# Reading Mutations in a Nanobody Against Thioredoxin

The starting design is a nanobody (VHH) that sits against bacterial thioredoxin, using both its CDR loops and one face of its framework.

Target sequence: MNHVQTIEAINEMKEQNDLSLLYISRTQCSVCHALLPQVEELLEEKYPSVAAVHVNADELPEIAGEYSIFTVPVMIVFAEGKEMFRKARFVPMEEFDQQLGKLKEAMEA

Starting nanobody: QLQLQESGPGLVKPSETLSLTCTVSGGSISGYGYYHGWIRQPPGKGLEWIGHIDSSGRTDYNPSLENRVTISVDTSKNQFSLKLSSVTAADTAVYYCARAEIDIHTGDETVYRGQGTLVTVSS

The predicted pose of the binder on its target:
Amino acid sequence: MNHVQTIEAINEMKEQNDLSLLYISRTQCSVCHALLPQVEELLEEKYPSVAAVHVNADELPEIAGEYSIFTVPVMIVFAEGKEMFRKARFVPMEEFDQQLGKLKEAMEA
Amino acid sequence: QLQLQESGPGLVKPSETLSLTCTVSGGSISGYGYYHGWIRQPPGKGLEWIGHIDSSGRTDYNPSLENRVTISVDTSKNQFSLKLSSVTAADTAVYYCARAEIDIHTGDETVYRGQGTLVTVSS
Repeated sequence: MNHVQTIEAINEMKEQNDLSLLYISRTQCSVCHALLPQVEELLEEKYPSVAAVHVNADELPEIAGEYSIFTVPVMIVFAEGKEMFRKARFVPMEEFDQQLGKLKEAMEA
Repeated sequence: QLQLQESGPGLVKPSETLSLTCTVSGGSISGYGYYHGWIRQPPGKGLEWIGHIDSSGRTDYNPSLENRVTISVDTSKNQFSLKLSSVTAADTAVYYCARAEIDIHTGDETVYRGQGTLVTVSS
């Protein structure tokens, strides 16, 4: 997952892709470090067409205001540049997979 | 309806401690998956996360502020608080209290934010 450090790079991903995912972490976040490889594995195995970027909010502090971030990790899924849903902190991978899969099917119909 | 209301002095002298309280009404401050904390917006700048406290009392603070920040909860008053020590003019901002409710079964997050209170650091 590409690590980006600007709001502009996030906006480019959202505008250039039908489905995209923003993963937001902080440096001292054990939950963030544990969840990220699970998300990467899911995307690689089932959703290779979903563009994804990773941001560390300690490196890009303005992201908290831009995307209303209060806790980490946060995953935000965009369709055609619009936020469709987000998951925070305790992200059950089965629930995330189901919701992303339904969204992808809806866009292909 | 769940509501958050900030209270505290609007003027603080340099080198003193900024102290704010947030009163939660329409819901309990206690609960698994609840996070309570503070965000601020300096004049002409974006929102800056200050920190939060979870239901077990664990705190997480913005690394740039962590040496000066204390967030605490008073469950008997359904309140949480911010103390920011050794303030300077750079700490002048609108301060918002906030609460995140995270559903552990789905990962869905709802965020509530107060209306904000201006705190000016000035002699």

Residues are numbered sequentially along each chain, not by an antibody scheme. The binder's Ile39, Trp49, His52, Ala98 and Ala100 gather around Phe70, in a target loop. CDR3 also runs along target residues Lys87 to Phe90, making backbone hydrogen bonds and a salt bridge.

All structures and effects on binding here are computed predictions, not measurements. Each mutant is made from the parent sequence, meaning the best nanobody so far.

## 1. Positions 106 and 107

In CDR3, Thr106 makes a backbone hydrogen bond to target Lys87, and Gly107 pairs backbones with target Ala88. What follows from mutating threonine 106 to tyrosine and glycine 107 to threonine?

Predicted binding is greatly reduced, and the mutant cannot be placed reliably. Larger side chains may disturb the backbone pairing, though neither mutation is isolated.

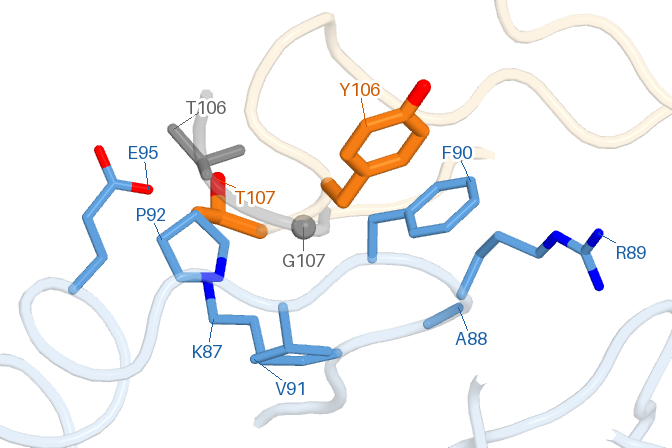
Threonine 106 to tyrosine and glycine 107 to threonine, with old side chains gray, new ones orange, and target residues, including Lys87 and Ala88, blue. Here and below, any dashes link polar atoms that lie close in one sampled model; the description keeps to bonds found in a majority of the models.

## 2. Position 107

What does glycine 107 to methionine do alone, at the backbone link to target Ala88?

It reduces predicted binding and leaves the pose uncertain. Glycine allows backbone shapes that other residues resist, and this loop may rely on one.

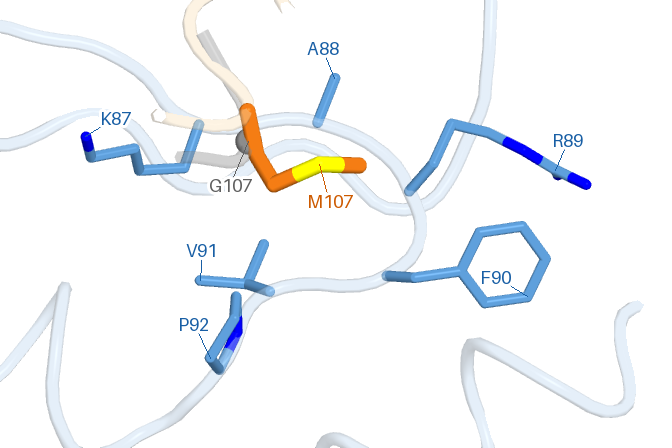
Glycine 107 to methionine, beside target residues Lys87 through Pro92.

## 3. Positions 36 and 109

His36 in CDR1 grazes target Phe70, while Glu109 in CDR3 hydrogen-bonds to target Thr71 and rests on Ala88. How do histidine 36 to leucine and glutamate 109 to leucine fare?

Predicted binding is improved, and this mutant becomes the parent sequence. Leu36 has no lasting target contact, but Leu109 lies against the target's Val74, Arg86 and Ala88 and pairs backbones with Arg86. Leucine probably suits this carbon-rich patch better than a charged group, though either mutation could contribute. Among other shifts, binder Tyr35 moves its hydrogen bond from target Arg89 to Thr71, and binder Leu47 gains a backbone hydrogen bond to target Glu66.

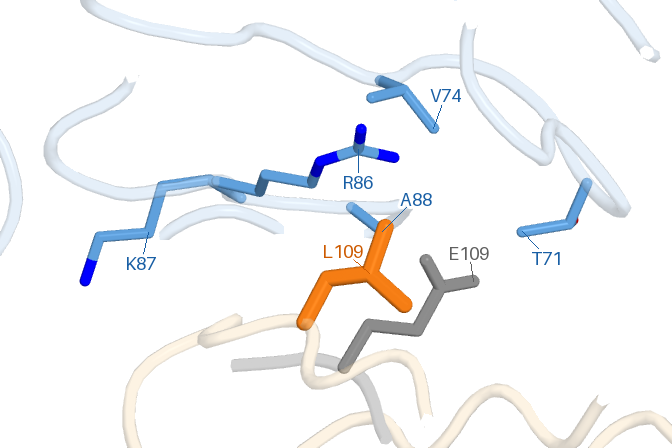
Glutamate 109 to leucine, among target Thr71, Val74, Arg86 and Ala88.

## 4. Positions 100 and 111

In CDR3, Ala100 rests on target Phe70, and Val111 brushes target Ser68 and Arg86. What comes of alanine 100 to phenylalanine with valine 111 to isoleucine?

Predicted binding is sharply reduced, with no dependable pose. An extra ring may crowd the space around target Phe70, but the isoleucine could share responsibility.

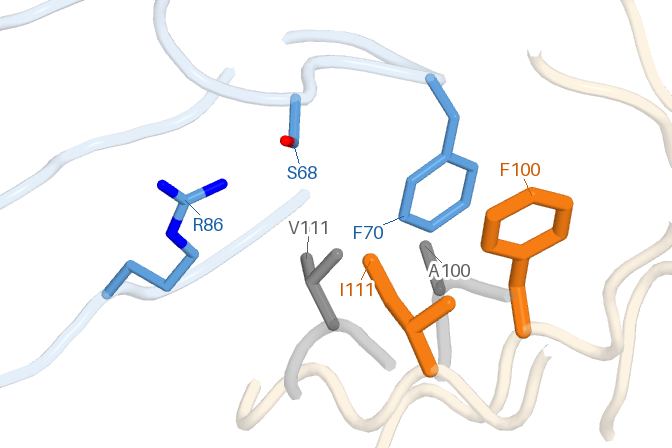
Alanine 100 to phenylalanine and valine 111 to isoleucine, with target Ser68, Phe70 and Arg86.

## 5. Positions 102 and 111

CDR3's Ile102 lies against target Ala88 and Arg89, while Val111 skims target Ser68 and Arg86. What about isoleucine 102 to glutamine with valine 111 to phenylalanine?

The pair greatly reduces predicted binding, and no clear placement emerges. Lost nonpolar packing at 102 and excess bulk at 111 are both plausible causes.

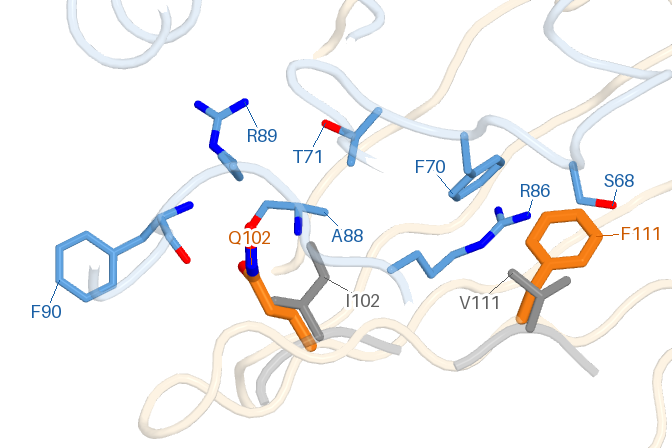
Isoleucine 102 to glutamine and valine 111 to phenylalanine, with target Ser68, Arg86, Ala88 and Arg89.

## 6. Positions 35 and 37

In CDR1, Tyr35 contacts target Phe70 and hydrogen-bonds to Thr71, while Gly37 just reaches Phe70. How do tyrosine 35 to threonine and glycine 37 to glutamine affect the complex?

Predicted binding is strongly reduced, and the pose is unresolved. Threonine probably lacks tyrosine's reach, and glutamine may not fit where glycine sits.

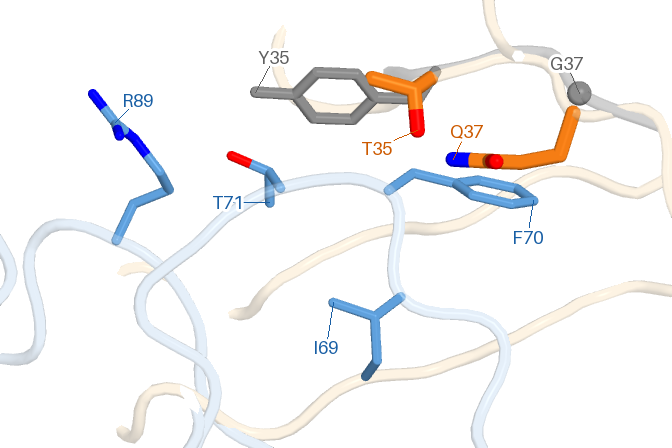
Tyrosine 35 to threonine and glycine 37 to glutamine, overlaid on the parent's pose near target Phe70 and Thr71.

## 7. Position 107

How does glycine 107 to isoleucine fare opposite the backbone of target Ala88?

Predicted binding is greatly reduced, without a trustworthy pose. Isoleucine branches next to the backbone, which may restrict a loop that needs freedom here.

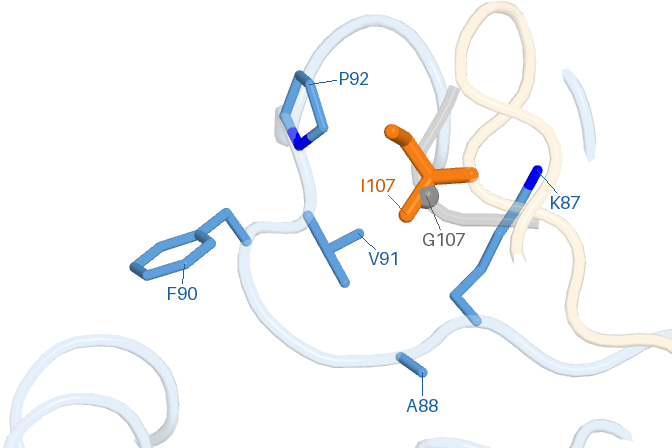
Glycine 107 to isoleucine, near target Ala88, Phe90 and Pro92.

## 8. Positions 35 and 108

Binder Tyr35 meets target Phe70 and Thr71, and CDR3's Asp108 forms a salt bridge with target Lys87. What results from tyrosine 35 to valine and aspartate 108 to asparagine?

Predicted binding is much reduced, and the placement is uncertain. The mutant gives up both a hydrogen-bonding ring and a complementary charge, and either loss might matter.

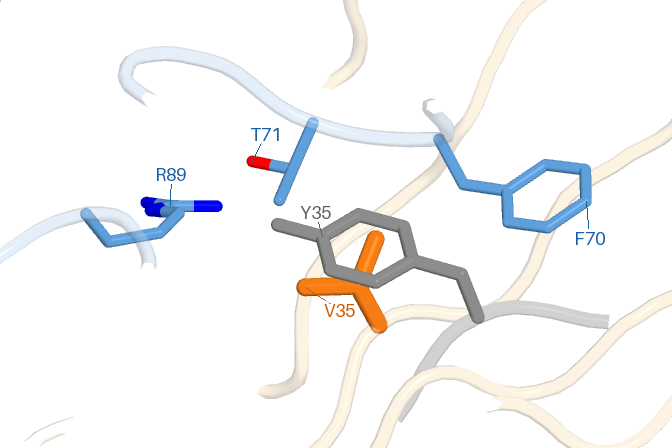
Tyrosine 35 to valine, with target Phe70, Thr71 and Arg89.

## 9. Position 100

Binder Ala100 offers target Phe70 a methyl group. What does alanine 100 to glutamate do?

It reduces predicted binding. Glu100 keeps the packing and adds a hydrogen bond to the Phe70 backbone, but binder Tyr35 and Leu47 lose their bonds to target Thr71 and Glu66. Those losses, or the cost of partly burying a charge, may outweigh the new bond.

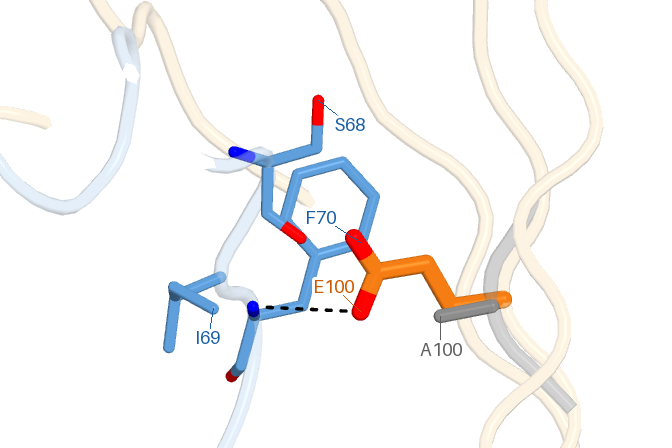
Alanine 100 to glutamate, beside target Ser68, Ile69 and Phe70.

## 10. Position 107

Binder Gly107 holds target Ala88 through backbone atoms alone. What is the effect of glycine 107 to tryptophan?

Predicted binding is reduced. Trp107 keeps that bond, lies against target Arg89, Phe90 and Pro92, and hydrogen-bonds to the Phe90 backbone, while binder Thr106 loses contact with target Glu95. A large residue can therefore be accommodated, suggesting that glycine's advantage lies more in loop shape than in size.

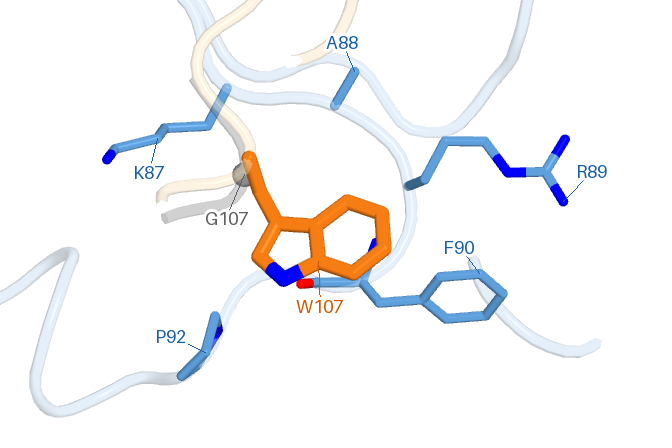
Glycine 107 to tryptophan, with target Ala88, Arg89, Phe90 and Pro92.

## 11. Position 106

In the parent sequence, Thr106 touches target Glu95 and makes a backbone hydrogen bond to Lys87. How does threonine 106 to leucine compare?

Predicted binding is reduced. Both contacts survive, so they do not explain the result. A small polar residue may simply suit these charged neighbors better.

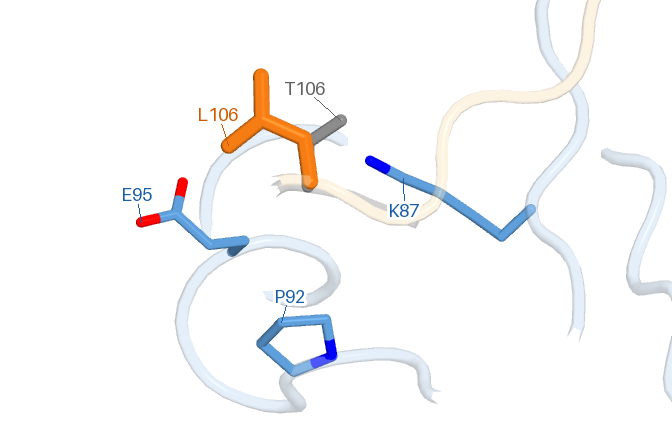
Threonine 106 to leucine, near target Lys87, Pro92 and Glu95.

## 12. Position 105

His105 in CDR3 only grazes target Pro92. What happens with histidine 105 to glutamate?

Predicted binding is improved, and the mutation joins the parent sequence. Glu105 makes the same faint contact, so the interface offers no clear reason for the gain.

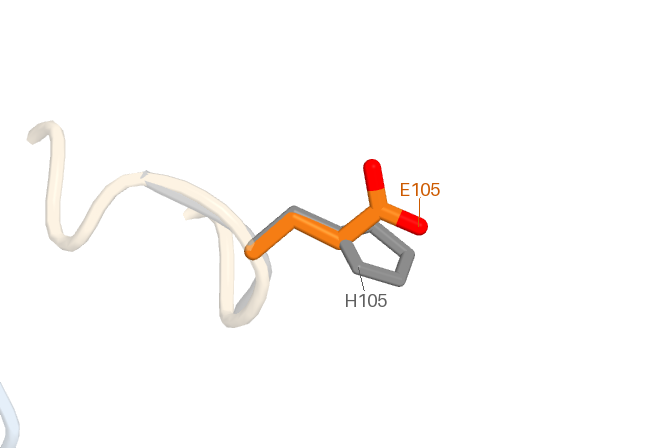
Histidine 105 to glutamate, with no target residue close enough to draw.

## 13. Positions 31 and 100

CDR1's Gly31 has no stable target contact, while binder Ala100 rests on target Phe70. What do glycine 31 to asparagine and alanine 100 to glycine do?

They greatly reduce predicted binding. Asn31 stays unengaged, Gly100 scarcely reaches Phe70, and binder Ile39 loses that ring too. Binder Val111 and Asp108 gain packing against target Phe70 and Lys87, respectively, but a looser pocket around Phe70 may matter more.

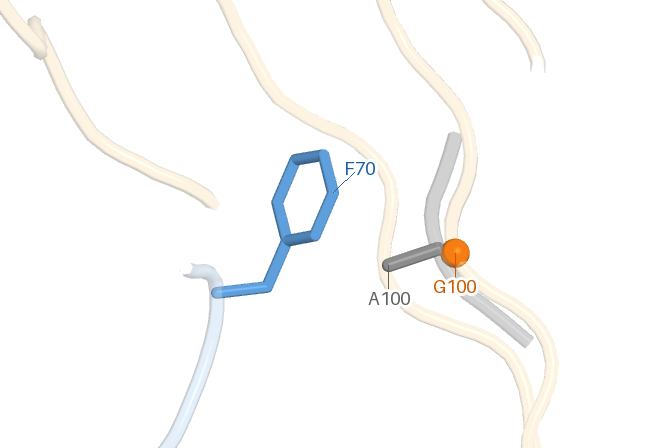
Alanine 100 to glycine, beside target Phe70.

## 14. Positions 35 and 108

Binder Tyr35 still meets target Phe70 and Thr71, and binder Asp108 pairs with target Lys87. How do tyrosine 35 to leucine and aspartate 108 to tryptophan fare?

Predicted binding is sharply reduced, leaving no reliable pose. Added hydrophobic surface probably cannot replace the hydrogen bond and salt bridge.

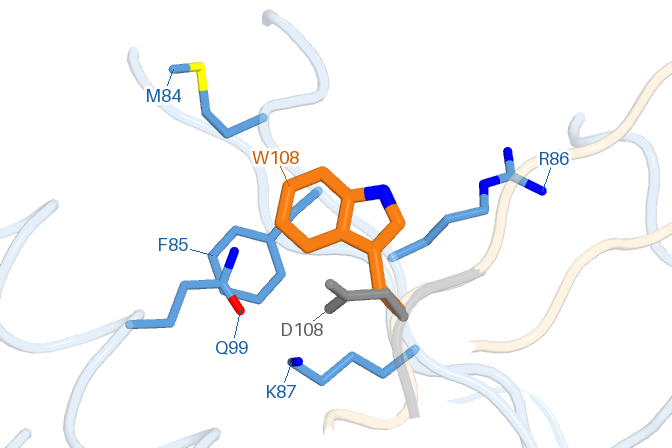
Aspartate 108 to tryptophan, near target Met84 through Lys87 and Gln99.

## 15. Positions 108 and 111

Binder Asp108 bridges to target Lys87, and binder Val111 brushes target Ser68 and Arg86. What follows from aspartate 108 to glutamate with valine 111 to threonine?

Predicted binding is greatly reduced. Glu108 keeps the charge but loses the salt bridge, only skimming target Phe85, Arg86, Lys87 and Gln99. Thr111 retains valine's faint contacts. Side-chain length at 108 seems important, although polarity at 111 may also carry a cost.

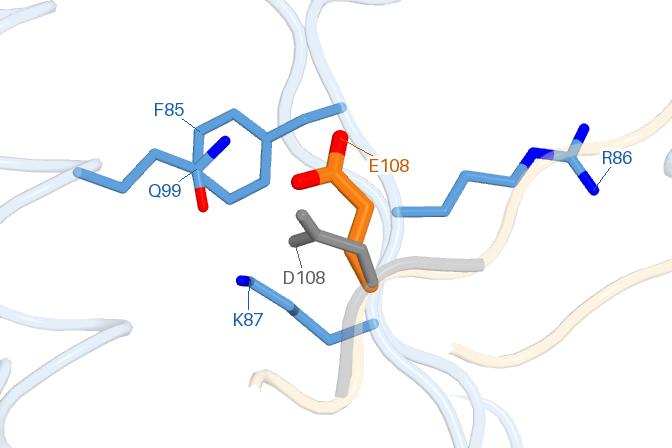
Aspartate 108 to glutamate, with target Phe85, Arg86, Lys87 and Gln99.

## 16. Position 107

What does glycine 107 to lysine do where the binder pairs with target Ala88?

It strongly reduces predicted binding, and the pose is undetermined. Besides limiting backbone freedom, lysine may be repelled by the target's Lys87 and Arg89.

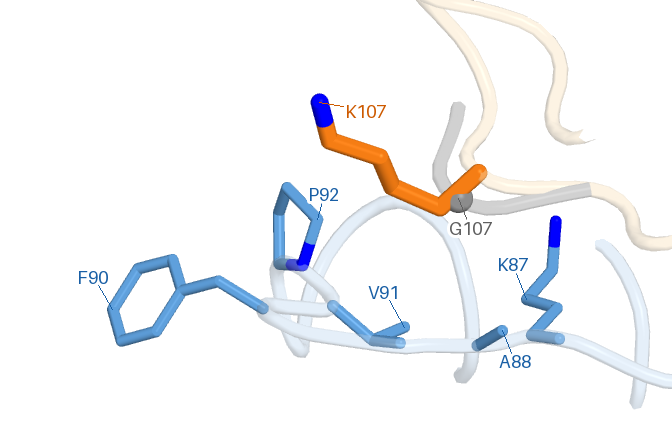
Glycine 107 to lysine, near target Lys87, Ala88 and Phe90.

## 17. Positions 106 and 111

Binder Thr106 contacts target Lys87 and Glu95, while binder Val111 grazes target Ser68 and Arg86. What about threonine 106 to glutamate with valine 111 to isoleucine?

Predicted binding is much reduced, with no settled placement. Repulsion from target Glu95 is plausible, but Ile111 also appears in mutant 4 and is never tested alone.

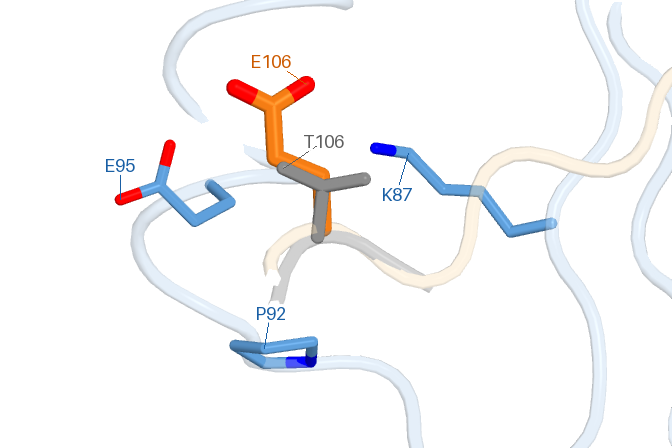
Threonine 106 to glutamate, with target Lys87, Pro92 and Glu95.

## 18. Positions 60 and 100

CDR2's Asp60 has no consistent target contact, and binder Ala100 lies against target Phe70. How do aspartate 60 to glutamate and alanine 100 to asparagine fare?

Predicted binding is improved, and both enter the parent sequence. The longer Glu60 reaches target Arg26 to form a salt bridge. Asn100 hydrogen-bonds to the backbone of target Ser68 and Phe70 and nestles against Ile69 and Phe70. Its compact, neutral amide can both donate and accept hydrogen bonds, which may suit this loop better than glutamate does, though the two mutations' effects cannot be separated. Binder Val111 also settles against target Arg86, while binder Leu47 loses its bond to target Glu66.

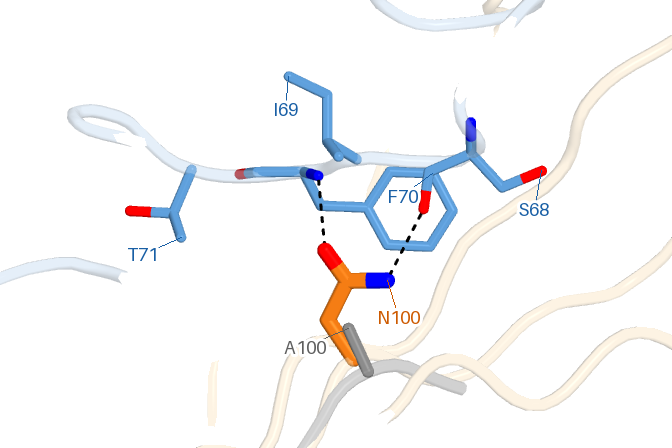
Alanine 100 to asparagine, beside target Ser68 through Thr71.

## 19. Positions 35 and 109

Binder Tyr35 contacts target Phe70 and hydrogen-bonds to Thr71, and binder Leu109 covers target Val74, Arg86 and Ala88. What comes of tyrosine 35 to tryptophan with leucine 109 to phenylalanine?

Predicted binding is reduced. Trp35 adds contact with target Arg89 but lacks the Thr71 hydrogen bond, while Phe109 keeps leucine's contacts and adds target Ile69 and Lys87. The lost bond or a tighter squeeze may outweigh the extra packing.

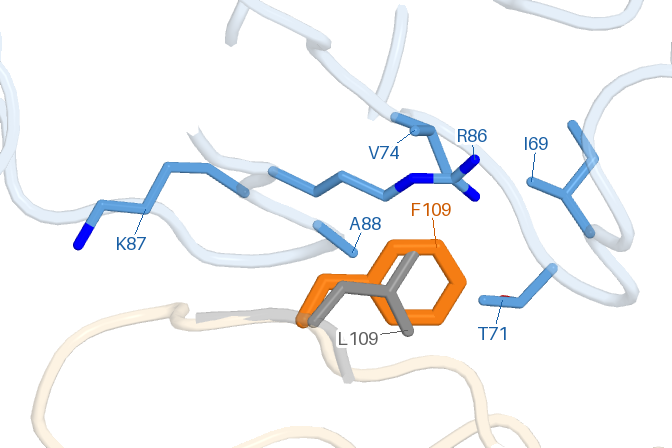
Leucine 109 to phenylalanine, among target Ile69, Val74, Arg86 and Ala88.

## What this target wants from a binder

The best design overall is mutant 18, whose predicted binding is greatly improved over the start. It carries histidine 36 to leucine, aspartate 60 to glutamate, alanine 100 to asparagine, histidine 105 to glutamate and glutamate 109 to leucine.

Final nanobody: QLQLQESGPGLVKPSETLSLTCTVSGGSISGYGYYLGWIRQPPGKGLEWIGHIDSSGRTEYNPSLENRVTISVDTSKNQFSLKLSSVTAADTAVYYCARNEIDIETGDLTVYRGQGTLVTVSS

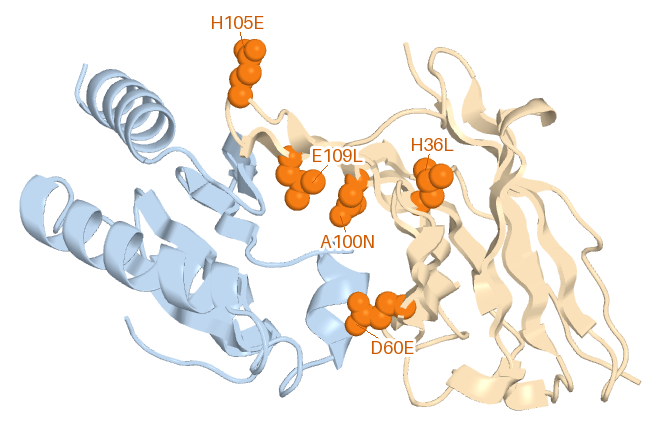
The final complex, with the target pale blue, the binder pale orange and side chains that differ from the start as orange spheres.

The predictions favor a snug pocket around target Phe70, built from the binder's Tyr35, Ile39, Trp49, His52, Ala98 and Asn100. Tyrosine at 35 supplies both a ring and a hydrogen bond. At 100, a compact neutral amide that bonds to the target backbone appears preferable to a charge, a large ring or glycine.

Along target Arg86 to Ala88, they favor backbone pairing by CDR3, with small polar threonine at 106, glycine at 107, short acidic aspartate at 108 and aliphatic leucine at 109, flanked by nonpolar Ile102 and Val111. Elsewhere, glutamate at binder position 60 is long enough to reach target Arg26, and glutamate at 105 is favored for reasons the contacts do not reveal.

The predictions argue against replacing binder Gly107 or Thr106 and, on the evidence of paired mutations only, against altering Tyr35, Asp108 or Val111. They also discourage adding bulk merely to touch more of the target, since extra contacts can accompany reduced predicted binding.